Fitting a helical minibinder to a LysR-type protein

The binding site on this bacterial HTH lysR-type domain-containing protein poses a problem of mixed chemistry. Its helices present leucine, isoleucine, methionine and phenylalanine alongside charged and polar side chains. A binder has to cover the oily parts without leaving the polar groups cut off from both water and partners.

The target sequence is: MARPSLNDLDVFIVVGREGNFTRAASKLGVSPSAVSQTIRGLEERLGVRLLTRTTRSVNLTQAGERLLTSVAPMLEQIEAQLADLSSSFALFSGVQAAAFKEPGSSRRRFCRPWLP

The starting design is a 65-residue minibinder: SPPRVARVARAIRPVQASLTASLSSQLRRLADDDDDDAEDAAAILSLLVEKMRSRGKRILEAAAQ

Co-folded model of the target and the binder:
Amino acid sequence: MARPSLNDLDVFIVVGREGNFTRAASKLGVSPSAVSQTIRGLEERLGVRLLTRTTRSVNLTQAGERLLTSVAPMLEQIEAQLADLSSSFALFSGVQAAAFKEPGSSRRRFCRPWLP
Amino acid sequence: SPPRVARVARAIRPVQASLTASLSSQLRRLADDDDDDAEDAAAILSLLVEKMRSRGKRILEAAAQ
């Protein structure tokens, strides 16, 4: 179901950008209570409150704003460097590149269920 | 395919090591040598490393297919 700590920062980033637990939960494909539990766990681990809540909205504390501002680029850096590696010839030459270099009618790119 | 998986694993490791060092350096600058900020920086780094390792595992799983 939920991964132990993999999504803590991802969940926080989405909540901070959406300003709304329900929209964030929808984007993440989880329940609002799962989002709330994840944020609380992150706050406990860091020893600091990251969010404040009003009746229908969620706002960043000063600590939350600093975390979002610093961590969002770091997560992007991780994805960019590993995505660049994933798109490098090592992965495509083994599976994707070979499939695309031999264009038979049944091997076109219409549907590739194991690729995004 | 074990040979492709081994090749991809060797390519991933130095990228992850360099990225961890860079993230650690960036987080230390934000901590400003405060002991409490240093503990927070270490916790954040741990979460970033976990994210990076999970992404690398997905890359290796794709290479194994």

The binder meets the target with two helices. The first runs along target Met74, Gln77, Ile78, Gln81 and Leu85, while the second reaches from Arg45 and Leu67, past Leu9, to Leu82. Each step makes substitutions in the baseline, the best design so far. All structures and binding effects here are computed estimates, and it would take experiments to confirm them.

The first step combines Q26E and I59Y. According to the structural model, the pair greatly decreases binding. In the baseline, binder Gln26 rests on target Met74 and hydrogen-bonds to Gln77, while binder Ile59 lies against target Leu82 and Ser86. The variant has no reliable placement, so the effects of the new charge and the larger ring cannot be separated.

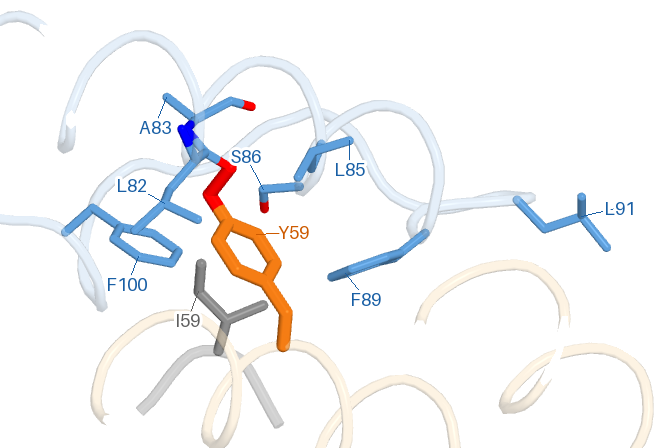
I59Y, with the old side chain in gray, the new in orange, and target residues including Leu82, Ser86 and Phe89 in blue. These views use one predicted model apiece and draw its polar contacts as dashes; only those that persist from model to model count as bonds in the text.

As for S22K, the binder is predicted to end up binding worse. Ser22, on the first helix, hydrogen-bonds to target Gln77. Lysine only grazes that residue, and the bond from binder Gln26 to it disappears too. The long side chain may unsettle this small polar cluster.

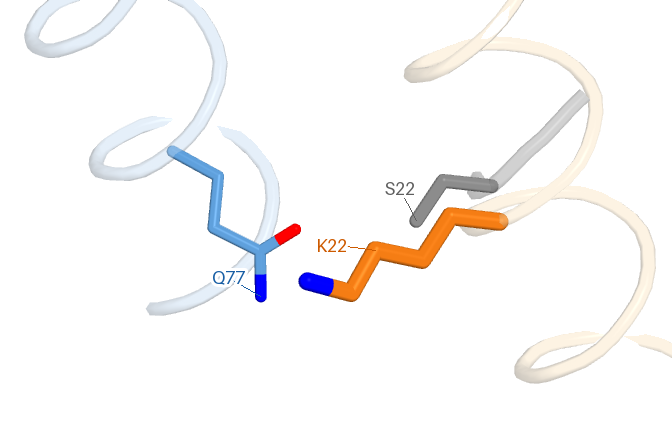
S22K beside target Gln77.

It seems from the model that the L27S variant binds far less strongly than the baseline. Leu27, on the first helix, covers target Met74, and with serine there is no trustworthy bound arrangement. A small hydroxyl-bearing side chain is probably poor shelter for a nonpolar methionine.

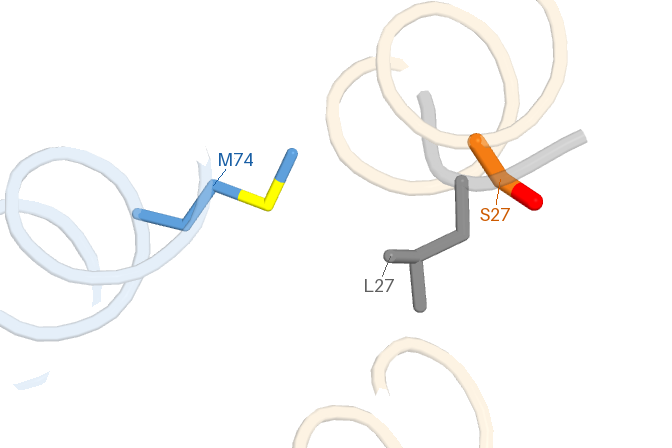
L27S beside target Met74.

The V15Y variant is predicted to be a much weaker binder than the baseline. Val15, on the first helix, sits against target Leu85. Tyrosine keeps that contact and reaches target Phe100, but binder Met52 loses touch with target Ile78. The ring may gain its extra contact at the cost of the central fit.

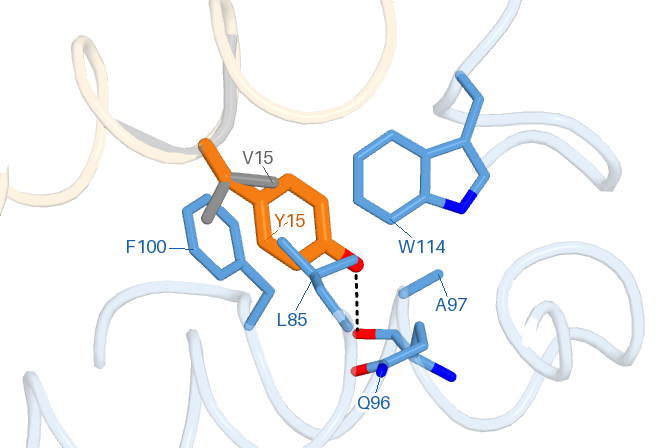
V15Y near target Leu85 and Phe100, with the old binder overlaid on the new pose.

The binder with R4K and I44T is expected to bind far less avidly than the baseline. Binder Arg4 has no lasting target contact, whereas Ile44, on the second helix, leans on target Leu67. The variant cannot be placed with confidence. The polar threonine is the likelier cause, though this step does not isolate it.

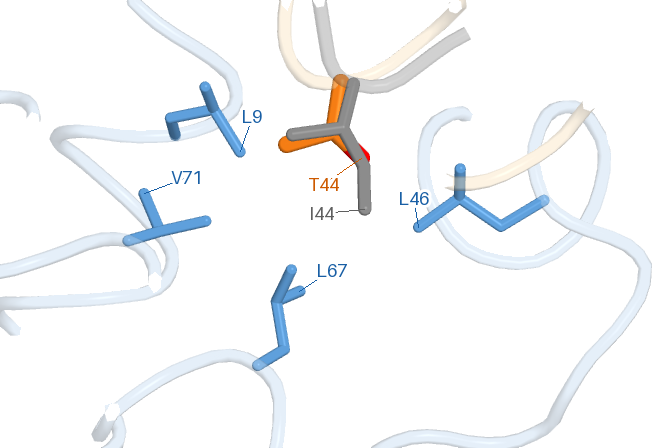
I44T near target Leu9, Leu46, Leu67 and Val71, with the variant overlaid on the earlier pose.

According to the structural model, R58E increases binding. Arg58, on the second helix, has no regular partner on the target. Glutamate hydrogen-bonds to the backbone of target Ser5, in a loop, and binder Lys51 gains a bond to the same residue's backbone. A carboxylate can accept a hydrogen bond from a backbone amide, which arginine's side chain cannot, and that may explain the gain. R58E joins the baseline.

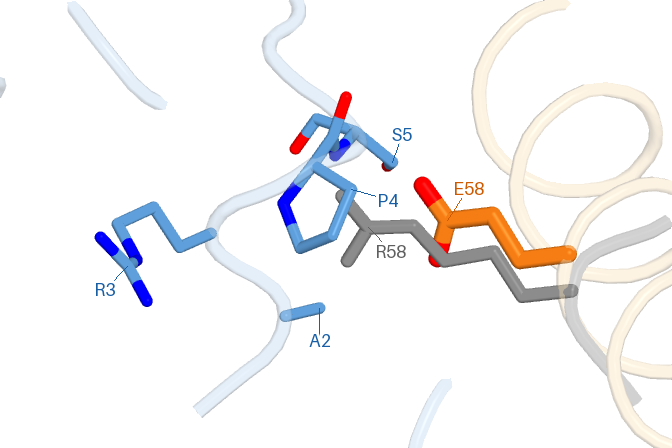
R58E beside target Ala2, Arg3, Pro4 and Ser5.

As for L48N with R55H, predicted binding ends up far worse. Both positions are on the second helix. Leu48 nestles among target Leu9, Met74, Leu75 and Ile78, while binder Arg55 touches target Leu82 and forms a salt bridge with Glu79. No dependable complex emerges. Burying a polar amide and shortening the salt-bridge partner could each be costly.

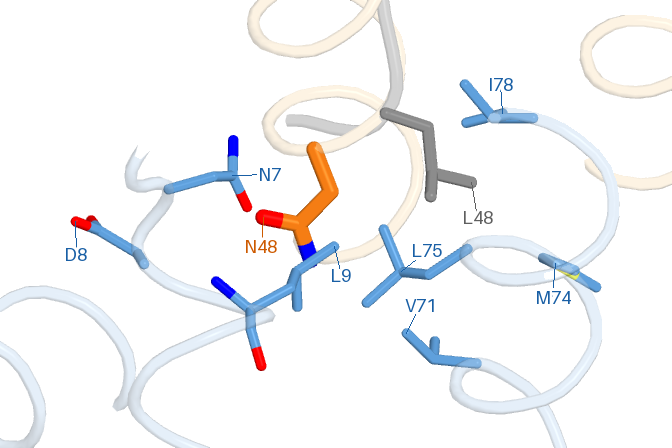
L48N among target Leu9, Met74, Leu75 and Ile78, with the variant overlaid on the earlier pose.

The variant with Q26S and R55K seems, in the prediction, to bind far less strongly than the baseline. Binder Lys55 preserves the salt bridge to target Glu79 and the contact with Leu82. Binder Ser26, however, loses the bond to target Gln77 and hardly reaches Met74, and binder Lys51 lets go of target Ser5. The contacts point toward position 26, without clearing R55K.

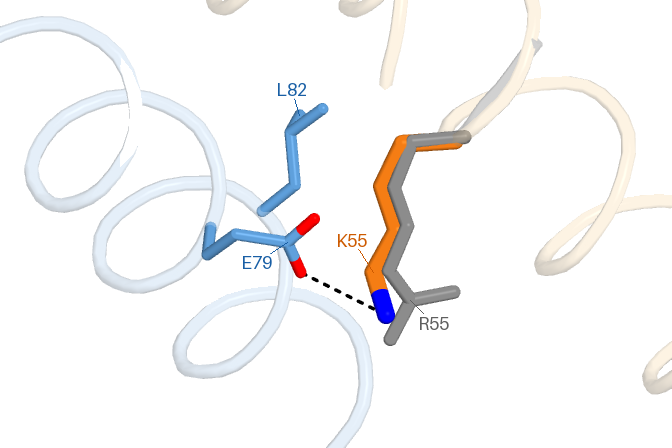
R55K near target Glu79 and Leu82, with the old binder overlaid on the new pose.

The S22K variant, now built with Glu58 in place, is a weaker binder than the baseline in the model. Here binder Ser22 only brushes target Gln77, and lysine makes no stable contact. Binder Gln26 again loses its bond to target Gln77, and binder Leu19 comes off target Ile78. This suggests that the cost lies in disturbing the neighbours.

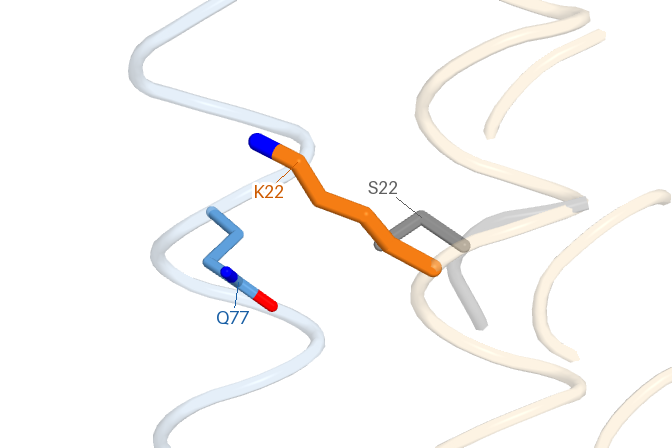
S22K and target Gln77.

The binder with L48M and R55M should, by prediction, bind far less avidly than the baseline. Met48 stays in the hydrophobic pocket but trades target Leu9 for Val71. Binder Met55 still touches target Glu79 and Leu82 but cannot form a salt bridge, and binder Lys51 shifts its packing from target Ile78 to Glu79. Altered shape, lost charge or both may be responsible.

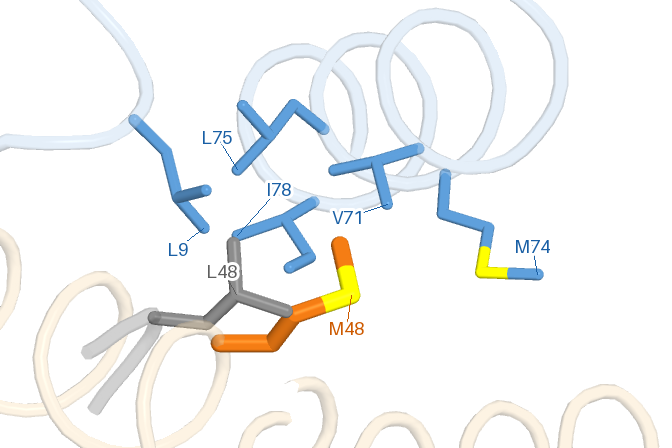
L48M among target Leu9, Val71, Met74, Leu75 and Ile78.

According to the structural model, L47I with E58R decreases binding. Leu47, on the second helix, contacts target Asp8, Leu9 and Arg45, and its backbone hydrogen-bonds to Asn7. Isoleucine retains only Leu9 and Arg45. The bonds to target Ser5 also go, as does the contact of binder Lys51 with target Ile78. Since E58R undoes an earlier gain, the effect of L47I itself is unclear.

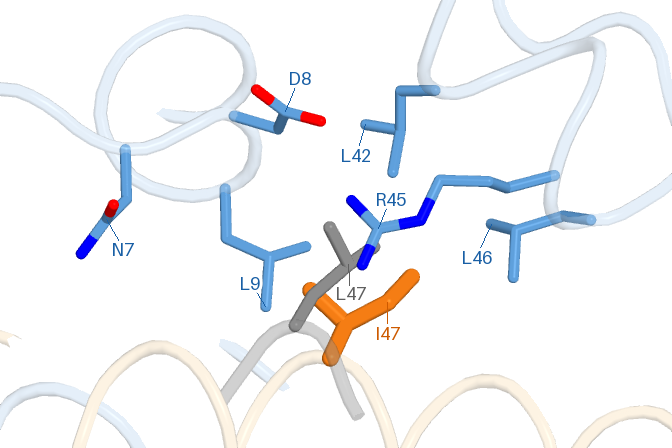
L47I near target Asn7, Asp8, Leu9 and Arg45.

As for L30E, the modelled binder ends up binding far worse. Leu30, on the first helix, only skims target Arg66, Ser70 and Met74. With glutamate, the Met74 contact goes and the binder shifts. Its Asp37 pairs with target Arg66 and its Leu47 meets target Leu46, but Leu47 and Lys51 lose their bonds to target Asn7 and Ser5. Even a lightly engaged position can apparently influence how the whole binder sits.

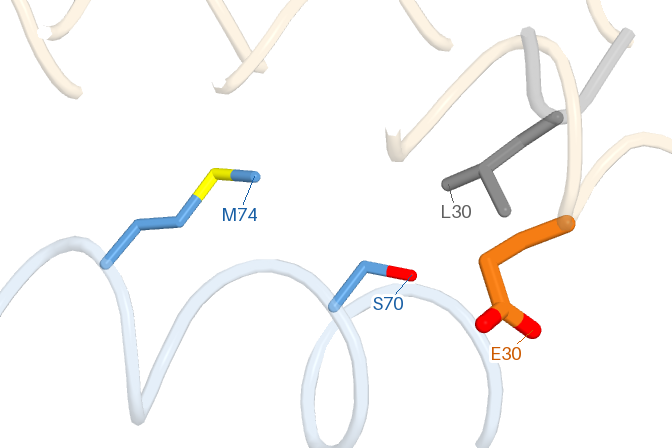
L30E beside target Ser70 and Met74.

It seems from the model that the variant with L19I and I59Y binds about as strongly as the baseline. At binder position 19, isoleucine keeps target Gln81 but gives up Gln77 and Ile78, while binder Tyr59 retains target Leu82 and Ser86. Binder Lys51 and Arg55 also shed contacts, so the contacts do not explain the tie. The result hints that Q26E was the trouble in the first step. The baseline stays unchanged.

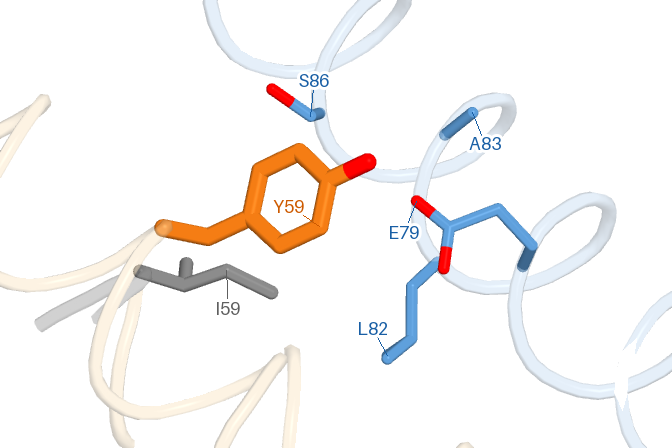
I59Y near target Glu79, Leu82, Ala83 and Ser86.

The I44T variant, with no accompanying substitution, is predicted to be a far weaker binder than the baseline. The original isoleucine meets target Leu67, and with threonine the model finds no convincing placement. This substitution is therefore damaging without R4K. Both side chains are beta-branched, so the likely problem is reduced bulk or a hydroxyl in oily surroundings.

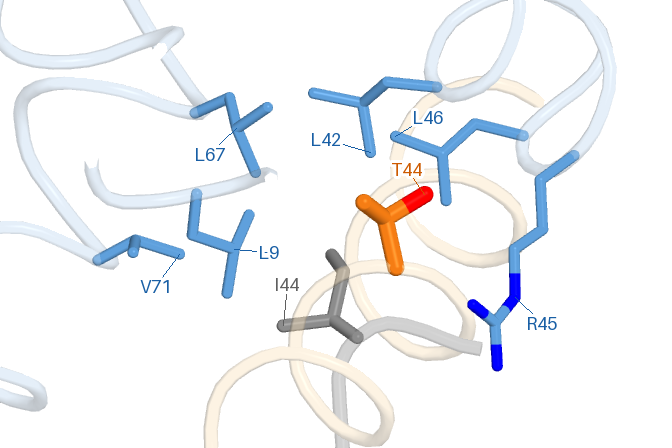
I44T near target Leu42, Leu46, Leu67 and Val71, with the variant overlaid on the earlier pose.

The binder with R55W is expected to bind much less avidly than the baseline. Tryptophan cannot replace arginine's salt bridge to target Glu79, and its rigid ring may fit poorly beside Leu82. The bound structure is too uncertain to tell which matters more.

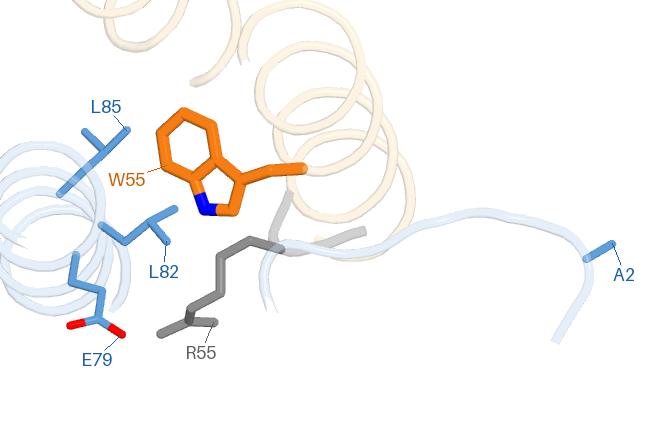
R55W near target Glu79, Leu82 and Leu85.

According to the structural model, E50D with R55P sharply decreases binding. Binder Glu50 and Arg55 form salt bridges with target Arg45 and Glu79, respectively, and the variant has no credible docked position. Aspartate has a shorter reach, while proline removes a charge and may distort the second helix. Either could contribute.

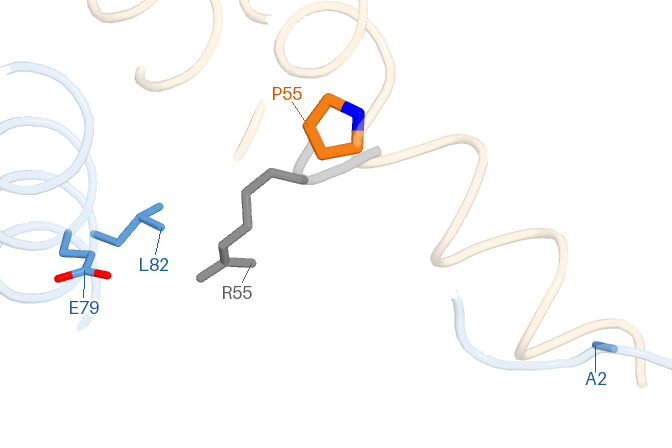
R55P near target Ala2, Glu79 and Leu82.

As for V8Y with D40M, the binder is predicted to end up binding better. On the first helix, Tyr8 keeps valine's contact with target Phe89 and adds a hydrogen bond to its backbone. On the second, Asp40 scarcely meets target Leu46, whereas methionine settles against target Val48. Binder Ile12 and Ile59 also close on Phe89, and binder Asp37 forms a salt bridge with target Arg66. Binder Lys51 loses its bond to target Ser5, and binder Arg55 leaves target Leu82. Fuller coverage at both ends of the site plausibly outweighs those losses, though neither substitution can be credited alone. Both are kept.

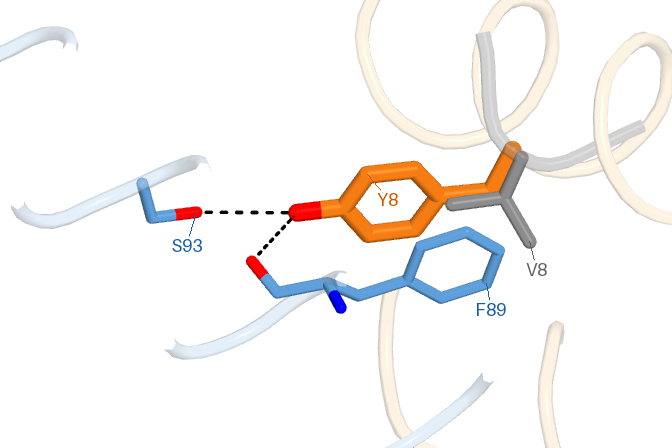
V8Y beside target Phe89 and Ser93.

The best design overall carries V8Y, D40M and R58E. It has a confidently modelled interface and is predicted to bind far better than the start.

Its sequence is: SPPRVARYARAIRPVQASLTASLSSQLRRLADDDDDDAEMAAAILSLLVEKMRSRGKEILEAAAQ

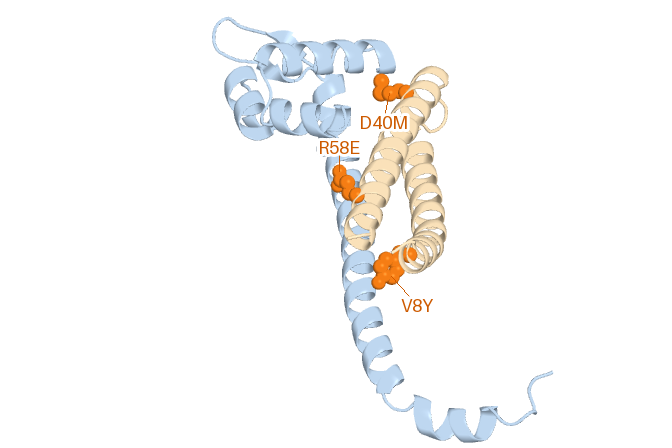
The final complex, with the target in pale blue, the binder in pale orange, and the V8Y, D40M and R58E side chains as orange spheres.

The predictions favor a closely fitted aliphatic core. Binder Leu19, Leu23, Leu27, Leu48 and Met52 cover the patch around target Met74 and Ile78. Binder Ile44 meets target Leu67, binder Leu47 meets target Leu9, and binder Ile12 and Val15 meet target Leu85. Around this core, the favored design pairs its Gln26 with target Gln77, its acidic Asp37 and Glu50 with target Arg66 and Arg45, and its basic Lys51 and Arg55 with target Asp10 and Glu79.

The predicted gains come at the margins, from glutamate at binder position 58 and from tyrosine at 8 together with methionine at 40. The predictions argue against small polar residues at 27 or 44, a large ring at 15, lysine at 22, glutamate at 30 and tryptophan at 55. They also favor keeping Gln26 and Leu48, although that evidence comes only from paired substitutions.